The target was lysozyme g from Eupercaria.

Target sequence: VAARAAITLSITFTLLPACYGNIMKVETTGASEQTAQQDNLNYSETDLEKMKDYKSIIKNVARQKGIDPALIAAIISRSCRAGKTLKPGGRGRYDENSYGLMQVKKKIEDHLLEGTNILIYFILRIKNAFPDWSKEQQLKGGIAAYNAGDGNIHSYEEVDAKTTCGDYSNDVIARAQWYKRNGGF

Starting minibinder: QTKYEKYLDDLLKTYLDLAKENPDTIPKSQIESHLLQQAENHAESEEDEKAYKAFKEKVKEEFKKQ

Predicted structure:
């Protein structure tokens, strides 16, 4: 009887952080307070409402690339281009082109695919430069290099020294962990 | 050369390497776009924004050579 074959496929694909480490095990001291204070936003939680519109796109990109979808969400949340473009009066640069929302969704998926490929490139550059780091350390280093360039990553202890606000990878990891726990990614 | 300009030079070198090493997997226009996005996001001052505008033209020329 063939019942056993159908059961054995149920779990094995879903949760392996196979090539890039486990986002929940990456060290972080917490998310940046800077963007919440500057923009008057509760960054992870407030960004969750916007992220709901893009959740399926993010998960699709994540599945295609083998990257945790929570990490993609966190990069979007930290990149704060939307927060920096939100101005008094309620419209940012993005909103000034609001007629193209459907075109923006297509552009967002393509943009996320490009960005994820570039993130993977930097993860692999860090793996090659620091083969003795753990997979989780290499993931954090790759995230830092995505922001600052891998030529500015010299040690794990100072991995964020040259990144935006000196905390890019630390903050992105904290946001990703929040989204994994709370955001359904 | 400012701190930001040093960052821009280093970033351009890295992204040109990325384009050279991935000629068939990531379109050059997408690499250029992402480079400019990171450079713009890293700008913190009015002086940085001025350097970014010059950098943007430099990037267009470099990626034409590719």
């Amino acid at each position: 009887v063939a019942a056993r074959a159908a059961i054995t496929l149920s779990i094995t694909f879903t949760l392996l952080p196979a090539c890039y480490g486990n986002i929940m095990k990456v060290e972080t001291t917490g998310a940046s307070e800077q963007t919440a204070q500057q923009d008057n936003l509760n960054y992870s939680e407030t960004d969750l409402e916007k992220m709901k519109d893009y959740k399926s796109i993010i998960k699709n990109v994540a599945r295609q690339k083998g990257i945790d979808p929570a990490l993609i969400a966190a990069i979007i949340s930290r990149s704060c281009r939307a927060g920096k473009t939100l101005k008094p009066g309620g419209r940012g640069r993005y909103d000034e082109n609001s007629y193209g929302l459907m075109q923006v969704k297509k552009k967002i998926e393509d943009h996320l695919l490009e960005g994820t490929n570039i993130l993977i490139y930097f993860i692999l550059r860090i793996k090659n430069a620091f083969p003795d780091w753990s997979k989780e350390q290499q993931l954090k280093g790759g995230i830092a290099a995505y922001n600052a360039g891998d030529g500015n990553i010299h040690s794990y202890e100072e991995v964020d020294a040259k990144t935006t606000c000196g905390d890019y990878s630390n903050d992105v990891i904290a946001r990703a962990q929040w989204y994994k726990r709370n955001g359904g990614f | 050369q400012t701190k930001y300009e040093k960052y821009l030079d280093d970033l351009l070198k890295t992204y040109l390497d990325l384009a050279k090493e991935n000629p068939d997997t990531i379109p050059k226009s997408q690499i250029e776009s992402h480079l400019l996005q990171q450079a713009e996001n890293h700008a913190e001052s009015e002086e940085d924004e001025k350097a970014y505008k010059a950098f943007k033209e430099k990037v267009k020329e470099e990626f034409k050579k590719q």

All structures and outcomes described here were predicted by computation, and none was measured in the laboratory.

The first variant carried methionine in place of Leu18, in the binder's first helix; predicted binding was greatly enhanced. Leucine had rested against the target's Ile118 and Tyr121. Methionine kept both and also reached Phe122, suggesting that a longer, unbranched side chain fitted this hydrophobic patch more fully. The binder resettled, gaining hydrogen bonds from its Thr25 backbone to target Asn117 and from its Gln30 to the backbone of target His111, while its Glu21 lost a salt bridge to target Arg125. This variant became the incumbent, the design on which further substitutions were made.

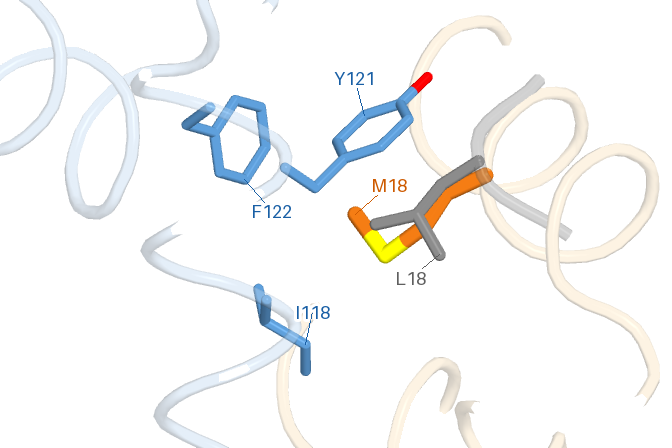
Methionine (orange) in place of binder Leu18 (gray), with target Ile118, Tyr121 and Phe122 in blue. Throughout, dashed lines are the polar contacts of just the one model drawn; the text counts only contacts that most of the models share.

With methionine in place of Asn22 and glutamine in place of His42, the binder ended up far weaker in the prediction. In the loop, Met22 lay more fully against target Tyr121 than asparagine had. In the second helix, Gln42 kept histidine's hydrogen bond to the backbone of target Lys162 but lost its packing against Asn147 and Ala148. The cost could not be assigned to either substitution alone.

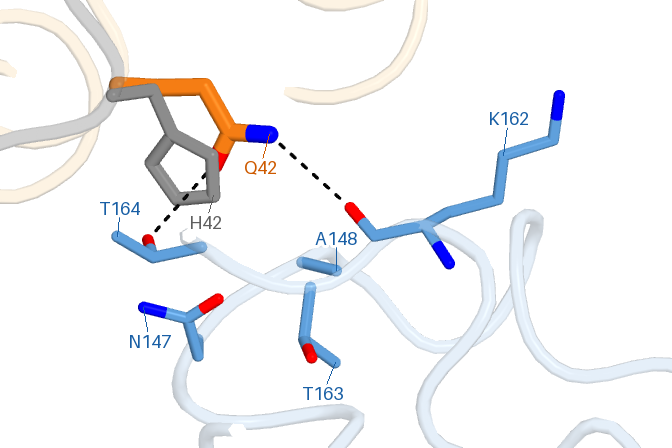
Glutamine in place of binder His42, with target Asn147, Ala148, Lys162, Thr163 and Thr164.

For the binder in complex with the target, isoleucine in place of Glu21 sharply reduced computed affinity. This first-helix glutamate had formed a hydrogen bond with target Tyr121, whereas isoleucine, lacking a polar group, only grazed Tyr121 and Arg125. The binder moved and lost its bonds to target Asn117 and His111, and new hydrogen bonds elsewhere apparently did not compensate.

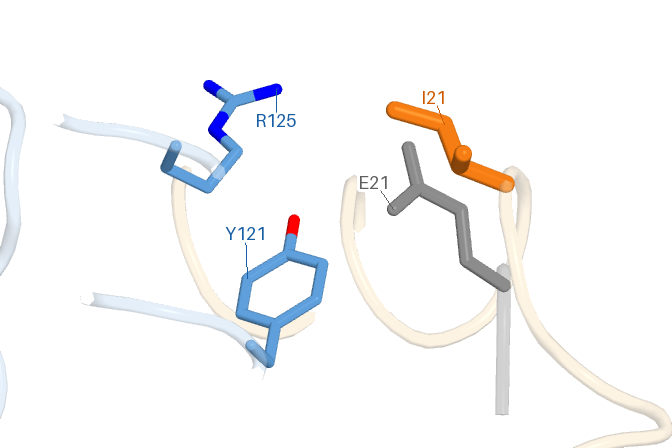
Isoleucine in place of binder Glu21, with target Tyr121 and Arg125.

The next variant had tyrosine in place of Met18; modelled binding was diminished. Tyrosine retained target Ile118 and Tyr121, added contact with Asn117 and formed a hydrogen bond to Glu114, but it gave up Phe122. The binder's loop also lost its hold on target Asn117 and Ile118. The rigid ring seemed to find its new partners at the expense of the existing fit.

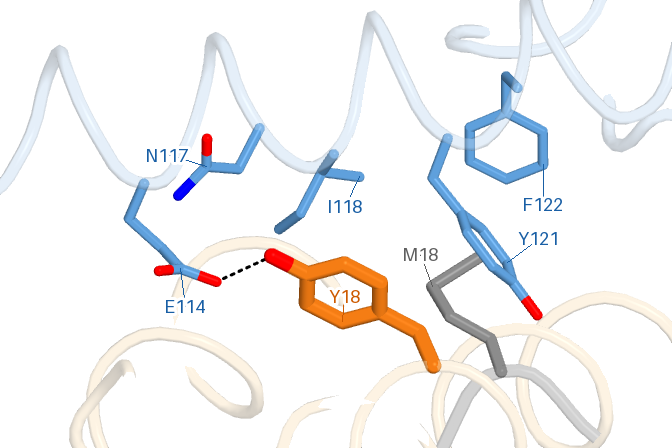
Tyrosine in place of binder Met18, with target Glu114, Asn117, Ile118, Tyr121 and Phe122.

Swapping in aspartate in place of Glu40, in the second helix, left a binder predicted to be weaker. Glutamate had made no consistent contact with the target, while aspartate engaged target Lys87 through a salt bridge and a backbone hydrogen bond. These seemingly favorable contacts did not explain the result.

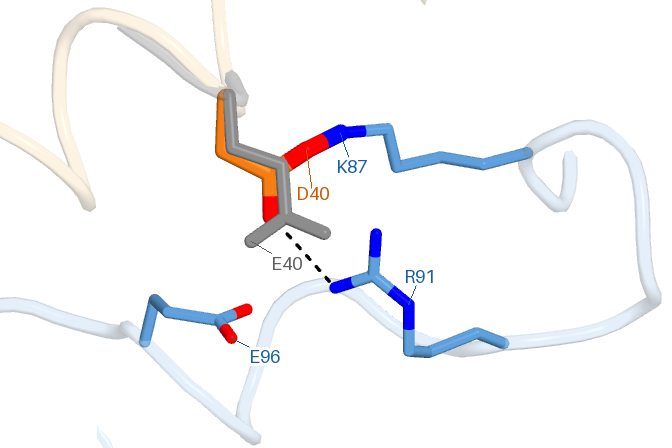
Aspartate in place of binder Glu40, with target Lys87, Arg91 and Glu96, and the earlier binder overlaid on the new pose.

In the modelled complex, threonine in place of Tyr7 together with isoleucine in place of Tyr15 was a strongly affinity-reducing change. Both lay in the binder's first helix. Thr7 lost tyrosine's light contact with target Asn147, Ala148 and Asn152, and Ile15 only skimmed target Phe122, against which Tyr15 had rested. The smaller side chains probably fell short of the surface, although their separate effects were unresolved.

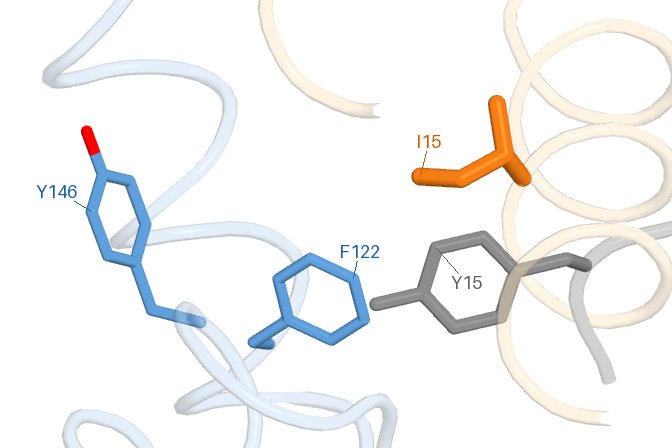
Isoleucine in place of binder Tyr15, with target Phe122 and Tyr146.

Another variant put methionine in place of His34, in the second helix; predicted binding fell steeply. Histidine had lain against target Ile118 and Tyr146 and formed a hydrogen bond to the latter. Methionine preserved the packing and added Gly115 but lost the bond, and the binder's loop slipped from target Asn117 and Ile118. Nonpolar contact alone appeared insufficient at this position.

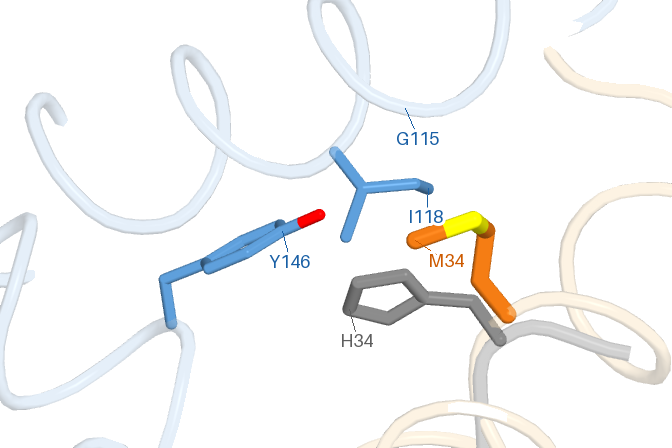
Methionine in place of binder His34, with target Gly115, Ile118 and Tyr146.

Given asparagine in place of Asp17, in the first helix, the binder came out weaker by computation. Both side chains merely brushed target Tyr121, so the local contacts offered no explanation. Removal of the charge was accompanied by a repositioning that formed salt bridges to target Arg125 and Lys87 but cost the loop contacts with target Glu114, Asn117 and Ile118.

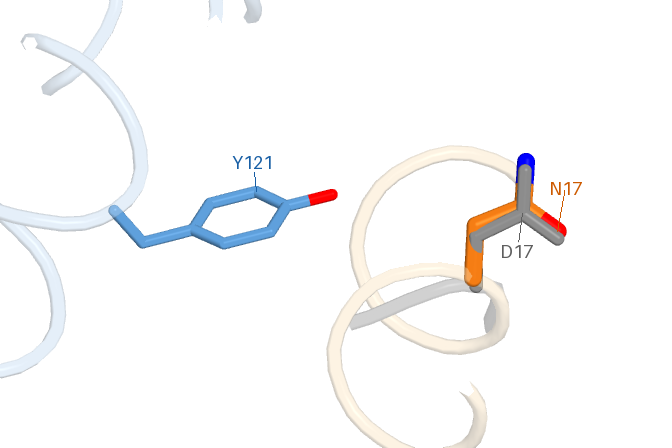
Asparagine in place of binder Asp17, with target Tyr121.

Within the binder's loop, valine in place of Ile26 lowered the expected affinity of the complex. Isoleucine had nestled against target Asn117 and Ile118. Valine, shorter by one carbon, kept only a glancing contact with Asn117, and binder Gln30 lost its bond to target His111. The loop seemed to need the extra reach of isoleucine.

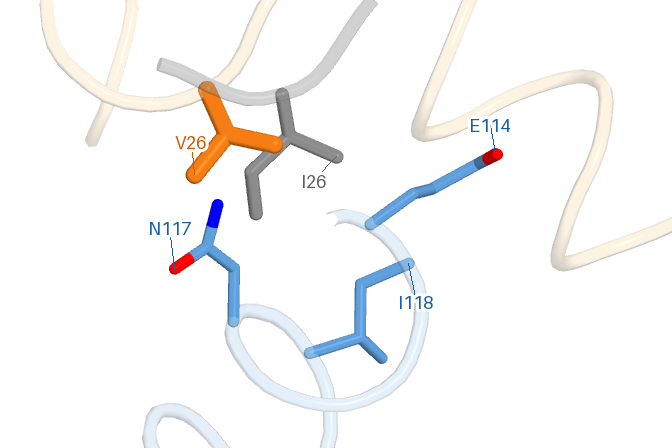
Valine in place of binder Ile26, with target Glu114, Asn117 and Ile118.

A further variant combined leucine in place of Met18 with valine in place of Thr25; computed binding was greatly diminished. Leucine again missed target Phe122. In the loop, Val25 lay against target Leu9, and the backbone bond to Asn117 disappeared as the binder moved. The earlier comparison of leucine and methionine suggested that the reversion could account for much of the loss, leaving valine's share unknown.

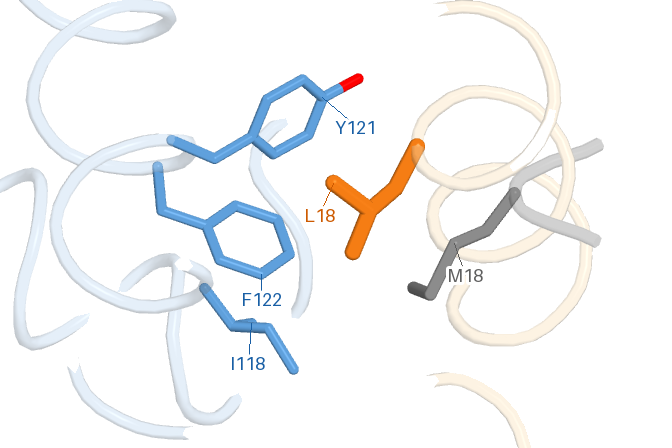
Leucine in place of binder Met18, with target Ile118, Tyr121 and Phe122.

With histidine in place of Met18 and threonine in place of Gln30, the binder was predicted to end up much weaker. His18 formed a hydrogen bond to target Arg125 but abandoned Ile118, Tyr121 and Phe122. In the second helix, Thr30 kept contact with target Glu114 and added Ile118, while losing the bond to His111. Vacating the hydrophobic patch was a plausible cause, though it was not isolated.

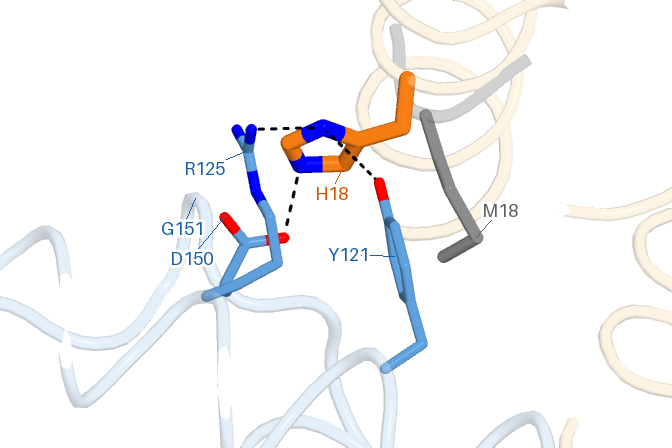
Histidine in place of binder Met18, with target Tyr121, Arg125, Asp150 and Gly151, and the earlier binder overlaid on the new pose.

For the complex, lysine in place of Met18 with tyrosine in place of Gln30 brought a large drop in predicted affinity. The binder could not be placed reliably on the target, so no new contacts could be described. A charged group would be costly to bury where methionine had met target Ile118, Tyr121 and Phe122, but the bulky tyrosine might also have contributed.

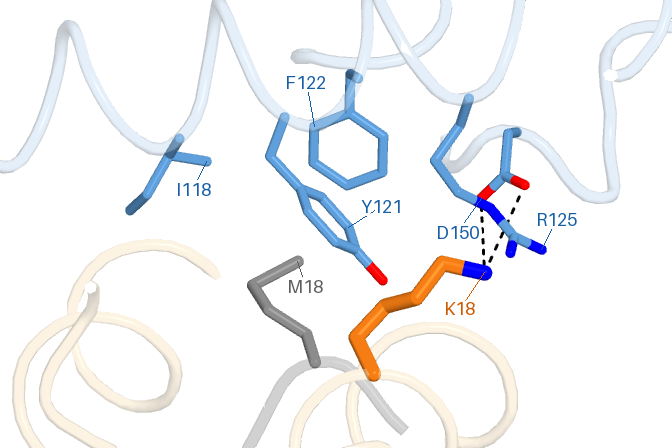
Lysine in place of binder Met18, with target Ile118, Tyr121, Phe122, Arg125 and Asp150.

The next variant bore glutamate in place of both Lys3, in the first helix, and Asp24, in the loop; modelled binding was enhanced. Binder Lys3 had sat near the like charge of target Lys162, whereas Glu3 made no persistent target contact, and neither did either residue at position 24. Relief of repulsion was a reasonable inference, although the substitutions were not tried separately. Despite losing the bond from its Gln30 to target His111, this variant became the incumbent.

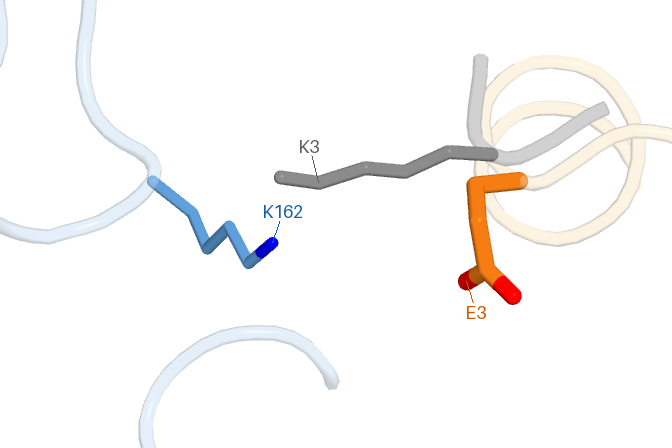
Glutamate in place of binder Lys3, with target Lys162.

Swapping in serine in place of Asp17 and tyrosine in place of Asn41 gave a far weaker binder in the model. Serine, like aspartate, scarcely met target Tyr121. In the second helix, Asn41 had grazed target Thr164, and tyrosine extended to Arg78, Ser79, Ala82, Lys84 and Asn147 without settling against any. The binder moved and lost loop contacts with target Glu114, Asn117 and Ile118, as it had when Asp17 alone was replaced.

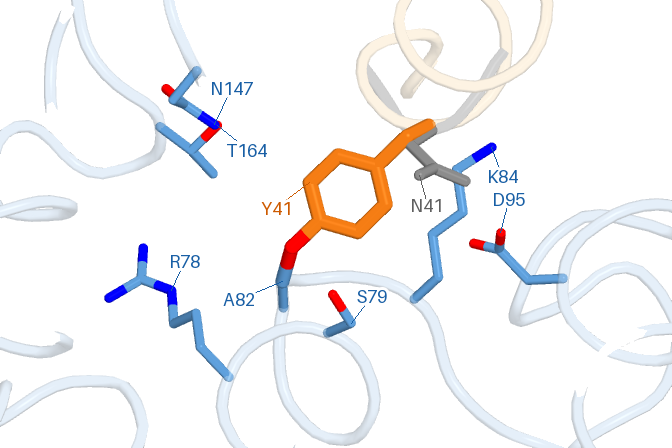
Tyrosine in place of binder Asn41, with target Arg78, Ser79, Ala82, Lys84, Asn147 and Thr164, and the earlier binder overlaid on the new pose.

For the bound minibinder, asparagine in place of His42 greatly reduced computed affinity. Histidine had lain against target Asn147 and Ala148, with hydrogen bonds to Asn147 and the Lys162 backbone. Asparagine exchanged these for a bond to Thr164, and the repositioned binder lost loop contacts with target Glu114 and Ile118. The side chain may have been too short to reach histidine's partners.

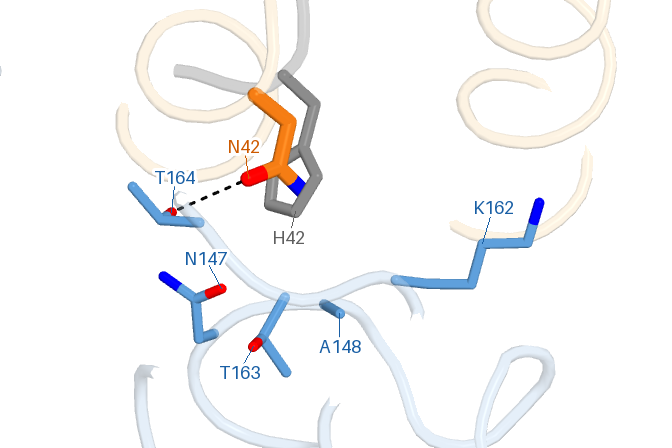
Asparagine in place of binder His42, with target Asn147, Ala148, Lys162, Thr163 and Thr164.

Another variant carried phenylalanine in place of Tyr7 and alanine in place of Gln30; predicted binding was enhanced. Phe7 settled against target Ala148 and Asn152, which tyrosine had only brushed, and Ala30 retained glutamine's contact with target Glu114. Removing the hydroxyl may have let the ring sit closer, while Gln30 no longer had a hydrogen bond to forfeit. Neither substitution could be credited alone, and both passed into the new incumbent.

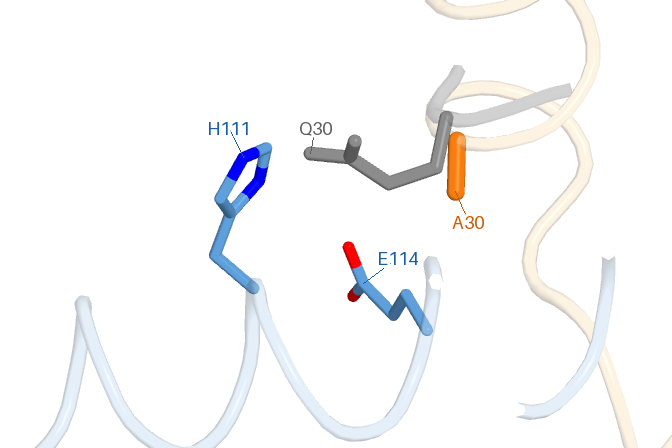
Alanine in place of binder Gln30, with target His111 and Glu114.

With lysine in place of His42, the variant was predicted to bind about as well as the incumbent, which was retained. Lysine kept the hydrogen bond to the backbone of target Lys162 but gave up histidine's contacts with Asn147, Ala148 and Thr164. Its length may have preserved a reach that asparagine lacked. Glutamine had kept the same bond in a variant that fared far worse, but that design also carried Met22 and came from an earlier incumbent.

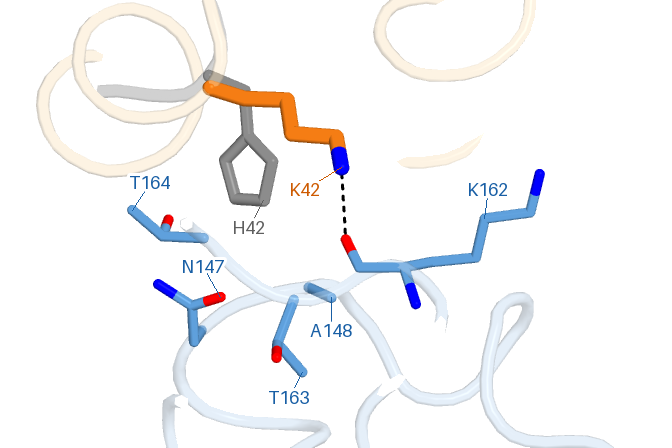
Lysine in place of binder His42, with target Asn147, Ala148, Lys162, Thr163 and Thr164.

The best design overall thus carried Glu3, Phe7, Met18, Glu24 and Ala30. It was predicted to bind far better than the starting design, and its interface was modelled with confidence.

Final sequence: QTEYEKFLDDLLKTYLDMAKENPETIPKSAIESHLLQQAENHAESEEDEKAYKAFKEKVKEEFKKQ

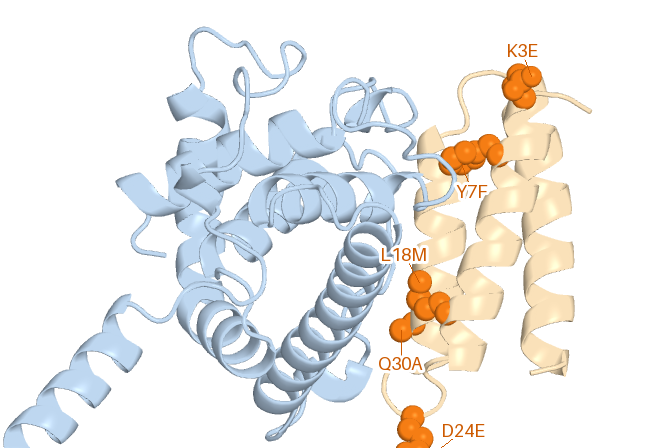
The final complex, with the target in pale blue, the binder in pale orange and the side chains that differ from the start as orange spheres.

Taken together, the predictions favored a binder that covered the target's hydrophobic patch of Ile118, Tyr121 and Phe122. Flexible, nonpolar methionine at binder position 18 was the only residue tried there that was seen to span the patch, with Thr14 and Tyr15 helping to cover target Phe122. Around this core, the model favored a hydrogen-bonding glutamate at position 21 for target Tyr121, and a histidine at position 34 that offered target Tyr146 both packing and a hydrogen bond. In the loop, it preferred the full length of Ile26 against target Asn117 and Ile118, flanked by the Thr25 backbone bond to target Asn117 and by Pro27 against target Glu114.

Across the rest of the site, the favored design set the aromatic Phe7 against target Ala148 and Asn152, and the polar Gln38 against target Asn147. Position 42 accepted histidine or lysine, both able to reach the backbone of target Lys162. Alanine sufficed at position 30, and glutamate at position 3 avoided a like-charge encounter, although each was judged only as part of a pair.

The predictions disfavored branched, aromatic or polar replacements for Met18, nonpolar residues at positions 21 and 34, shorter side chains at positions 26, 40 and 42, the joint loss of the rings at positions 7 and 15, and replacement of Asp17. Added salt bridges and hydrogen bonds were poor guides to predicted affinity, since they often appeared in variants whose loop had lost its hold on the target.